Interviewer: What surface does this nanobody cover on its target, a cupin domain-containing protein from Aliamphritea?

The target sequence: MAIFKMAGVQRAVTEALDDWGDTPVPEDGPASKLRGLAQTFDDDRVEVGVWEASPGRWRRQIEQAEMCYFLAGHCSYTDEAGVTTDIRAGDLLYFPANSLGIWEIHQPSRKVFIVHQ

The starting nanobody: QVQLVESGGGLVQAGGSLRLSCAVSGRTFLIYGNGWFRQAPGKEREFVAGINNFYGRPYVADSAKGRFTISRDNAKNSVYLQMDSLKPEDTALYYCAAFKSRRTSVIMEDEAYEYWGQGTQVTVSS

Computed backbone of the complex, before any changes:
């Protein structure tokens, strides 16, 4: 089992990011454009990567637990109880499995993440 | 690696309801989206409904909008299609499908789905 390295996630990975598509077009604004790069491990039990989102707003179901660290941007996540978490560069988040809420991306945002079973 | 098994099909009168189930097994971690497709005899397979975890709202094709509802039960690794107000033109073989690639848009093209069930027959009589 070899060590995996994704070098320079702050900047150097930008040209290598895959187009992950647009989020659904909301009634009242633009769709977010998502890009990223991800690698799976442990027989598809772990996924590690980088994610970028352009401004937009969409309902997001987070089925698997996720830890992430934001490298840049400004966004927020409002859960089903109506609680809004404000997120900026330098913030670390942990999303429990089966989280449901609304992402809103206020400025182009980038995070590194791990999704685990 | 991922197995999908549909159930719940059958014969039903027009105006009736059926609930299709799709049991998902194998390496189910990182399935980012699920869909239901159908194929009537002599026709191409068509998208019916989809759900994914980047997308907070399920999407239903225009032909089924207001009548069909897709849902997912993560604890049971199951996907459901609730079909109400059934019409004879809903008669088809219904397939459950899944993908693991990160995709955030509603995927209506069957080529994007990596895993498929064998299908369950729905027959709606007049």
């Amino acid at each position: 089992m070899a060590i995996f390295k994704m070098a320079g996630v702050q900047r150097a990975v930008t040209e290598a990011l895959d187009d992950w598509g647009d989020t659904p077009v909301p009634e009242d604004g633009p769709a977010s454009k998502l890009r990223g790069l991800a690698q799976t491990f442990d027989d598809d039990r772990v996924e590690v990567g980088v994610w970028e989102a352009s401004p937009g707003r969409w309902r997001r179901q987070i089925e698997q637990a996720e830890m992430c660290y934001f490298l840049a941007g400004h966004c927020s996540y409002t859960d089903e109880a109506g609680v809004t978490t404000d997120i900026r560069a330098g913030d670390l988040l942990y999303f429990p499995a089966n989280s449901l809420g609304i992402w809103e991306i206020h400025q182009p945002s980038r995070k590194v993440f791990i999704v685990h079973q | 690696q991922v197995q999908l098994v549909e159930s719940g099909g059958g014969l039903v009168q027009a105006g009736g309801s059926l609930r299709l189930s799709c049991a998902v097994s194998g390496r189910t971690f990182l399935i980012y989206g699920n869909g239901w497709f159908r194929q009537a005899p002599g026709k191409e397979r068509e998208f019916v409904a989809g759900i994914n975890n980047f997308y907070g709202r399920p999407y239903v094709a225009d032909s089924a909008k207001g009548r069909f509802t897709i849902s997912r039960d993560n604890a049971k690794n199951s996907v459901y299609l609730q079909m109400d107000s059934l019409k004879p033109e809903d008669t088809a073989l219904y397939y459950c499908a899944a993908f693991k690639s990160r995709r955030t848009s509603v995927i209506m093209e069957d080529e994007a789905y990596e895993y498929w069930g064998q299908g369950t027959q729905v027959t709606v009589s007049s």

Designer: A patch of strands and adjoining loops, mixing acidic side chains with aromatic ones and arginines. All structures and binding outcomes here are model predictions, not measurements. Numbering runs sequentially along each chain, not by an antibody scheme.

Interviewer: The first round pairs G56N with R102T. Binder Gly56 in CDR2 grazes target Arg59, while Arg102 in CDR3 lies against target Trp20 and Phe113 and forms a salt bridge with Glu47. True or false: predicted binding changes very little.

Designer: False; it deteriorates, so neither is kept. The model cannot place this variant reliably. Losing arginine's charge and reach is a plausible cause, though the pair can't establish that.

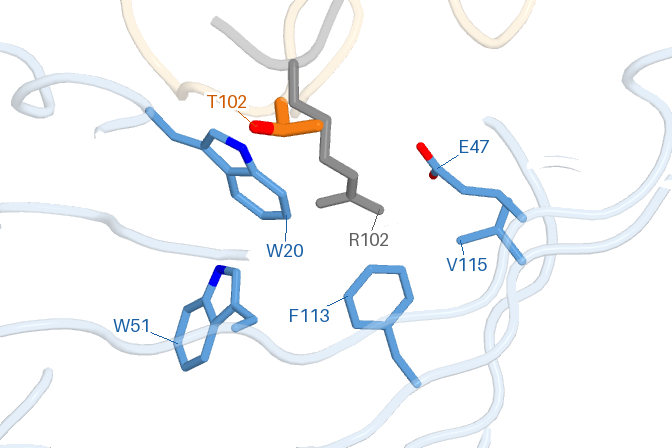
R102T overlaid on the earlier pose near target Trp20, Glu47 and Phe113, with the old side chain gray, the new one orange and target residues blue. These views use one predicted model apiece and draw its polar contacts as dashes; the description keeps to bonds found in a majority of the models.

Interviewer: Phe29 in CDR1 rests on target Asp44 to Val46, Gln64, and Val115 to Gln117. Would F29V make binding worse or better?

Designer: Better, by prediction, and it becomes the current lead. Valine touches only Gln117, while binder Arg57 and Arg103 gain contact with target Pro24 and Asp18. The smaller residue may let the loops resettle, but the contacts give no clear explanation.

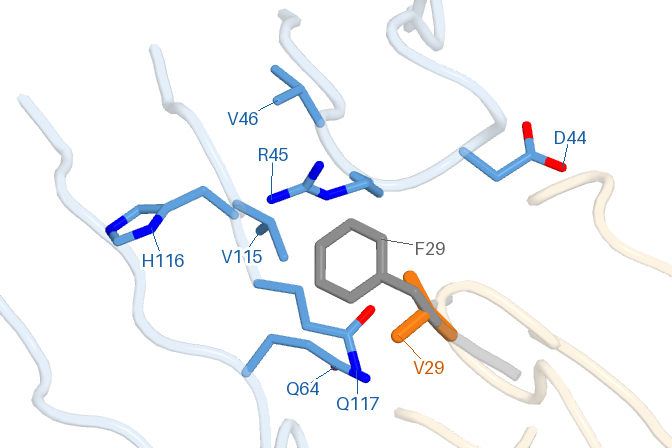
F29V beside target Asp44, Arg45, Gln64 and Gln117.

Interviewer: What happens when V29Y replaces that valine next to target Gln117?

Designer: Predicted binding improves, and tyrosine stays. It reaches target Asp44, Arg45 and Gln64 as well. A ring with a hydroxyl may suit these polar neighbours better than either purely hydrophobic side chain.

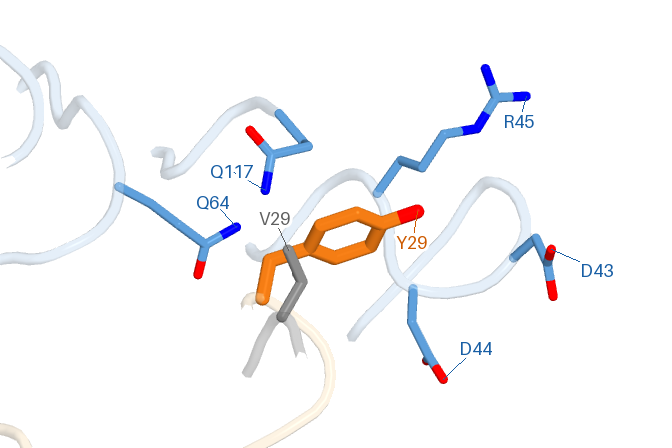
V29Y beside target Asp44, Arg45, Gln64 and Gln117.

Interviewer: Lys100 in CDR3 forms a salt bridge with target Asp44. How does K100R compare with the current lead?

Designer: Its predicted affinity matches closely, so lysine remains. Arginine makes the same bridge, suggesting that either positive charge serves.

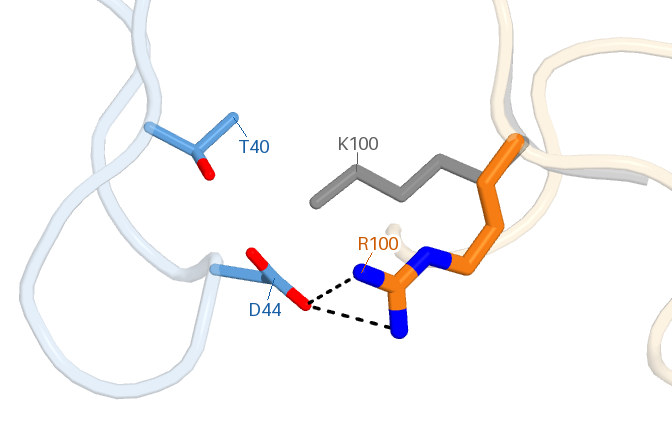
K100R near target Thr40 and Asp44.

Interviewer: Suppose R102S were introduced, where the arginine meets target Trp20, Phe113 and Glu47.

Designer: Predicted binding would weaken sharply, and it is dropped. No dependable pose emerges. This mutation does isolate Arg102: serine is presumably too short to cover the aromatic rings, and it offers the glutamate no opposite charge.

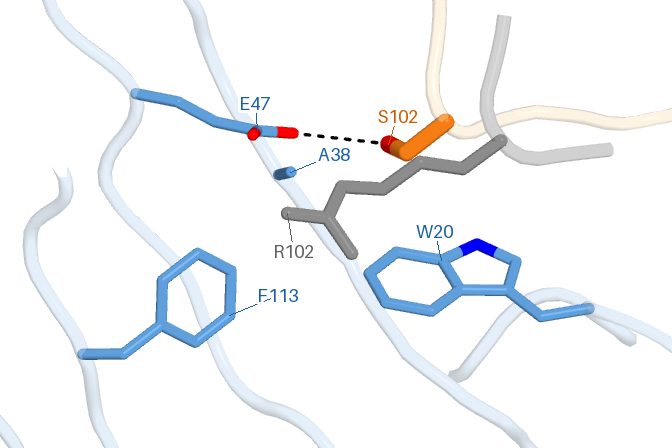
R102S near target Trp20, Glu47 and Phe113.

Interviewer: Asn53 in CDR2 only brushes target Gln61 and Glu63. Estimate whether N53Q improves, impairs or maintains binding.

Designer: It likely maintains predicted binding, and isn't adopted. Glutamine skims target Arg60 and Glu63, so the longer amide apparently finds little more to hold.

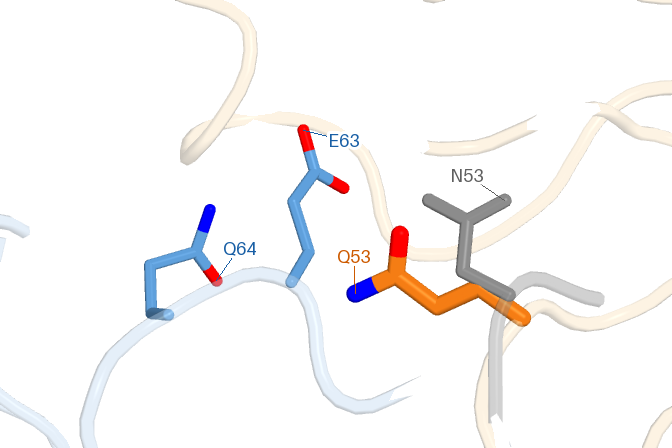
N53Q near target Glu63 and Gln64.

Interviewer: Now G56N with K100R. Binder Gly56 has no stable contact, and Lys100 still bridges to target Asp44. True or false: predicted binding barely moves.

Designer: False; it improves, and both carry forward. Arg100 lies against Asp44, Asn56 finds no lasting partner, and binder Tyr55 gains target Gly21. Since K100R alone was level, Asn56 seems to help, at least alongside it, perhaps by shaping CDR2.

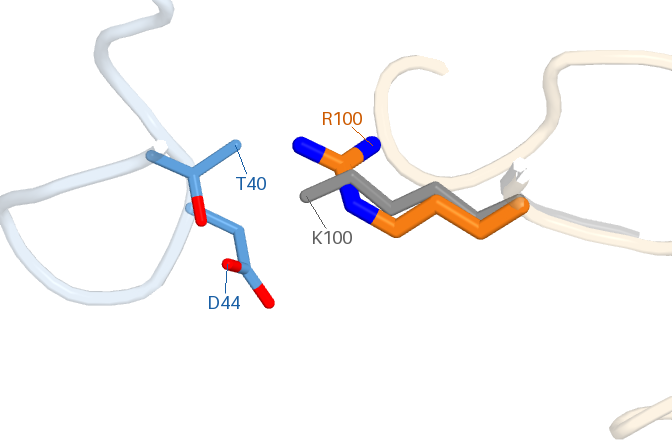
K100R near target Thr40 and Asp44.

Interviewer: Would N53L with Y55L be worse or better? Binder Asn53 grazes target Arg60, Gln61 and Glu63. Tyr55 in CDR2 hydrogen-bonds to the backbone of target Trp20 and covers Gly21 to Pro24, Leu34 and Trp58.

Designer: Worse in the prediction, so both are discarded. Leu55 keeps only Gly21 and Leu34, and Leu53 scarcely reaches Arg60. Either lost packing or a hydrophobic residue among polar neighbours could be responsible.

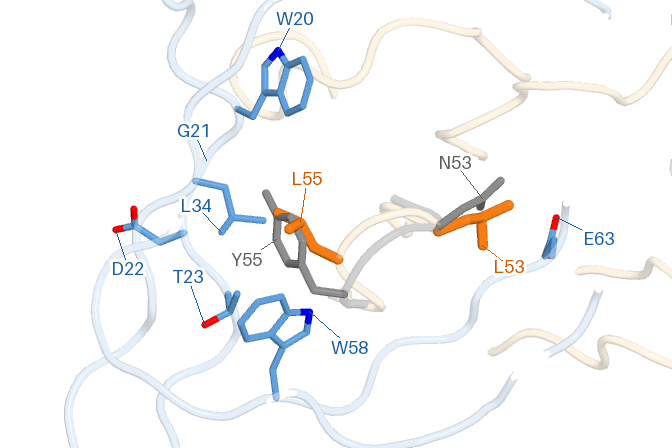
Y55L and N53L with target Trp20, Gly21, Leu34, Trp58 and Glu63.

Interviewer: What happens with N53L and F54L? Asn53 sits at that same margin, and binder Phe54 leans on target Arg60.

Designer: Predicted binding deteriorates, and the current lead stands. Leu54 contacts target Ile62 instead, and Leu53 just brushes Gln61. An aromatic face may suit arginine better, but N53L clouds the comparison.

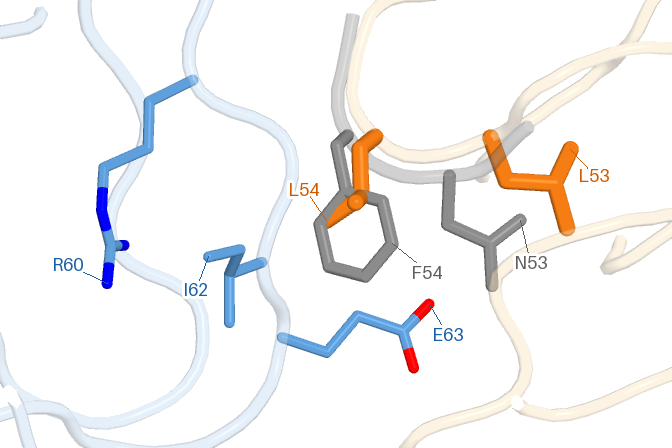
F54L and N53L near target Arg60, Ile62 and Glu63.

Interviewer: How does Y55L with T104A compare? Binder Tyr55 has the broad footprint we discussed, and Thr104 in CDR3 touches target Gly21.

Designer: It outperforms the current lead in predicted affinity and replaces it. Leu55 sits on target Gly21, Asp22 and Leu34. Ala104 makes a backbone-to-backbone hydrogen bond with target Asp19, and binder Phe54 gains a backbone bond to Trp58. Smaller side chains may let the backbones approach, though neither mutation can take sole credit.

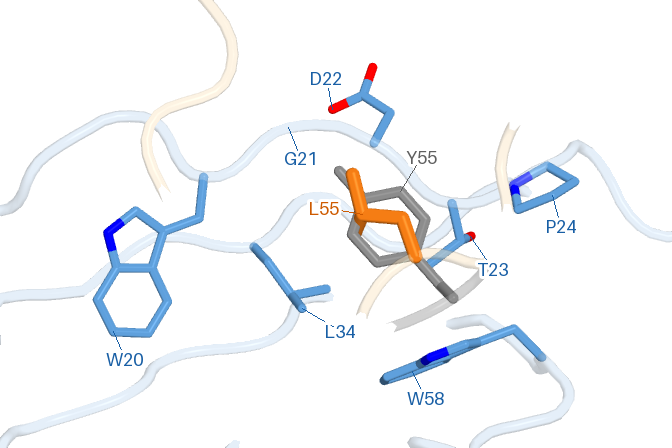
Y55L near target Gly21, Asp22, Leu34 and Trp58.

Interviewer: Arg27 in CDR1 holds target Asp43 by a salt bridge and a hydrogen bond to its backbone, close to the like-charged Arg45. Suppose R27I were introduced.

Designer: Predicted binding would fall steeply, so arginine stays. Isoleucine merely grazes target Gln117. The grip on Asp43 seems to outweigh any repulsion from Arg45.

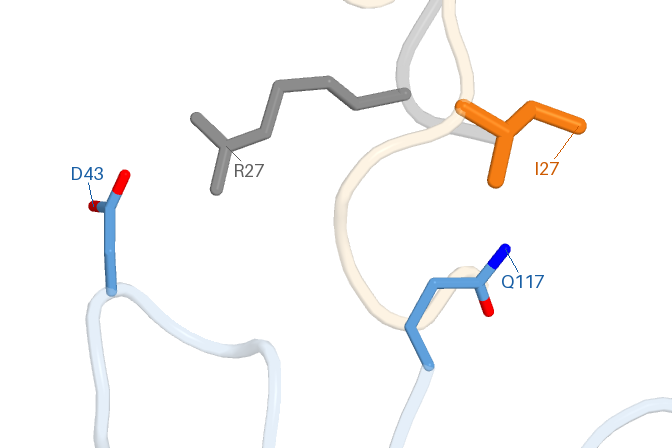
R27I near target Asp43 and Gln117.

Interviewer: Arg103 in CDR3 rests on target Asp18 and forms a salt bridge with it. Does R103V improve, impair or maintain binding?

Designer: It impairs predicted binding and is set aside. Valine still touches Asp18, which suggests the charge pairing is what counts.

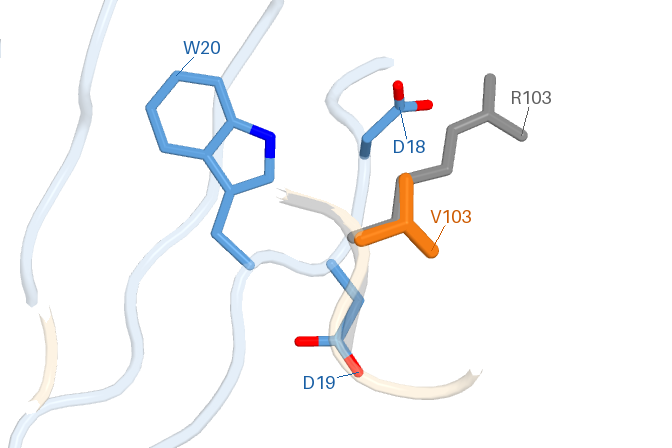
R103V near target Asp18, Asp19 and Trp20.

Interviewer: Next, L30G with N53L. Leu30 in CDR1 contacts target Asp44, and binder Asn53 skims Glu63. True or false: predicted binding changes little.

Designer: False; it deteriorates greatly, and neither is kept. Gly30 barely reaches target Gln64, Leu53 stays marginal, and the backbone bonds from binder Phe54 and Ala104 disappear. Glycine may loosen CDR1, but every N53L variant has fared worse, so the blame can't be divided.

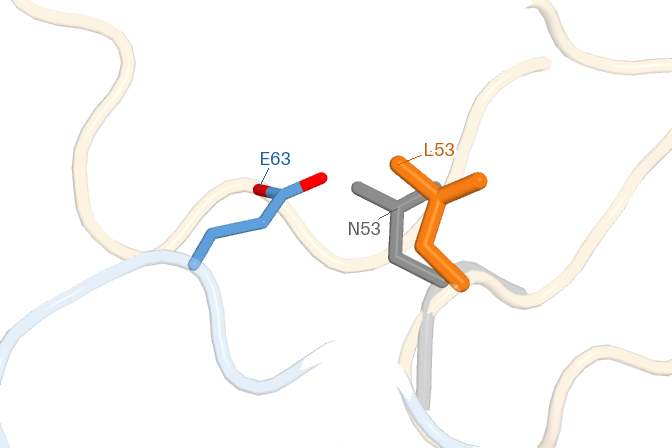
N53L beside target Glu63.

Interviewer: Would R102M with A104K be worse or better? Binder Arg102 spans target Trp20, Phe113 and Glu47, and Ala104 bonds to the backbone of Asp19.

Designer: Far worse by prediction, so both go. The model finds no convincing placement. Methionine is long but uncharged, which fits a need for arginine's charge, although Lys104 could also crowd the backbone pairing.

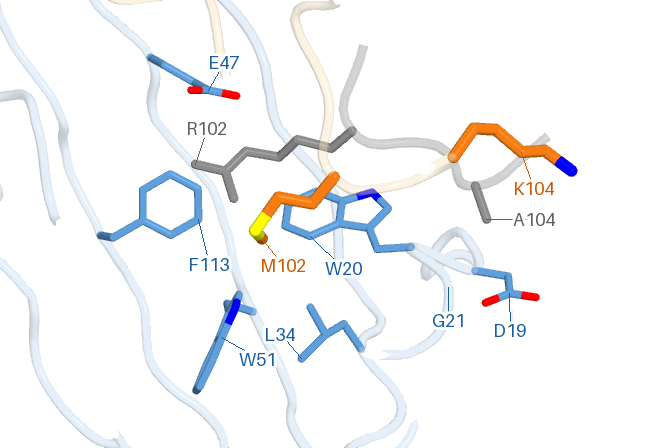
R102M and A104K near target Asp19, Trp20, Glu47 and Phe113.

Interviewer: What happens with F54D? Binder Phe54 lies on target Arg60 and makes a backbone bond to Trp58.

Designer: Predicted binding deteriorates, so phenylalanine remains. Aspartate forms a salt bridge with Arg60, but the Trp58 bond is lost, as is the packing of binder Tyr32 on target Glu47. An exposed charge pair apparently cannot replace the ring.

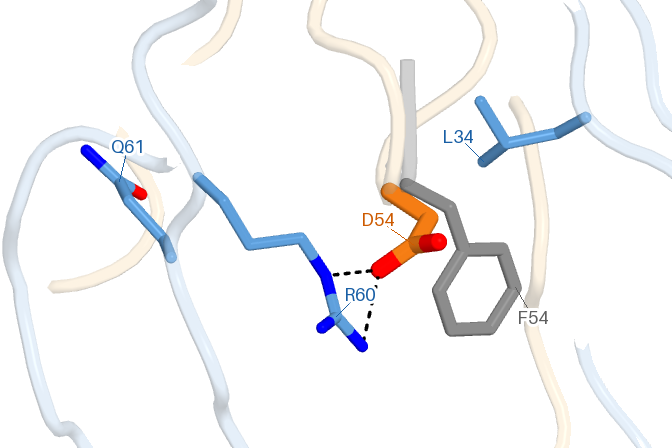
F54D near target Leu34, Arg60 and Gln61.

Interviewer: That Tyr32, in CDR1, also hydrogen-bonds to target Glu47. How does Y32W compare with the current lead?

Designer: It falls far short in predicted affinity and is dropped. Tryptophan makes no stable target contact, and binder Phe54 loses its bond to Trp58. The bulkier ring lacks the hydroxyl that probably engages the glutamate.

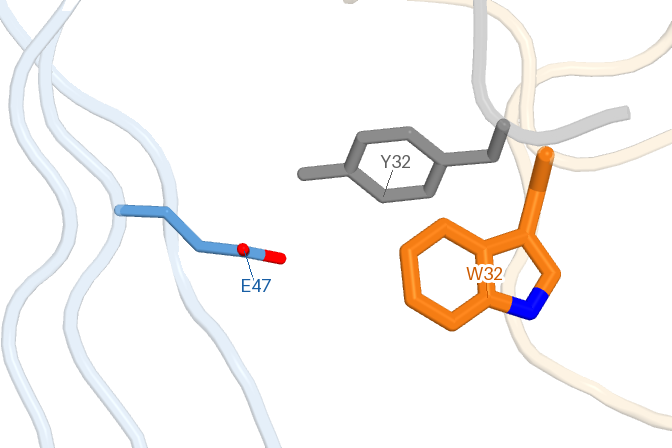
Y32W beside target Glu47.

Interviewer: Which design comes out best overall?

Designer: The one carrying F29Y, Y55L, G56N, K100R and T104A. It is predicted to bind far better than the start, with a confidently modelled interface.

Its sequence: QVQLVESGGGLVQAGGSLRLSCAVSGRTYLIYGNGWFRQAPGKEREFVAGINNFLNRPYVADSAKGRFTISRDNAKNSVYLQMDSLKPEDTALYYCAAFRSRRASVIMEDEAYEYWGQGTQVTVSS

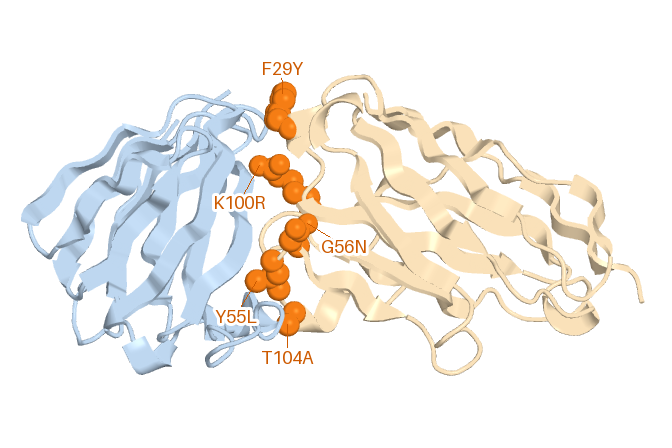
The final complex, with the target pale blue, the binder pale orange and side chains that differ from the start as orange spheres.

Interviewer: So what does this target want from a binder?

Designer: The predictions favor positive charges facing its acidic residues: binder Arg27 at target Asp43, Arg103 at Asp18, and arginine or lysine at position 100 for Asp44. Binder Arg102 appears central, pairing with Glu47 while covering Trp20 and Phe113.

They also favor binder Tyr32 for bonding to Glu47, Tyr29 among the polar residues around Gln117, and Phe54 against Arg60. Leu55 with Ala104 suits the stretch from target Asp19 to Asp22, and Asn56 appears to help indirectly.

They argue against removing the charges at binder positions 27, 102 and 103, tryptophan at 32, and aspartate at 54. Leucine at 53 or 54 and glycine at 30 look risky too, though they appear only in combinations.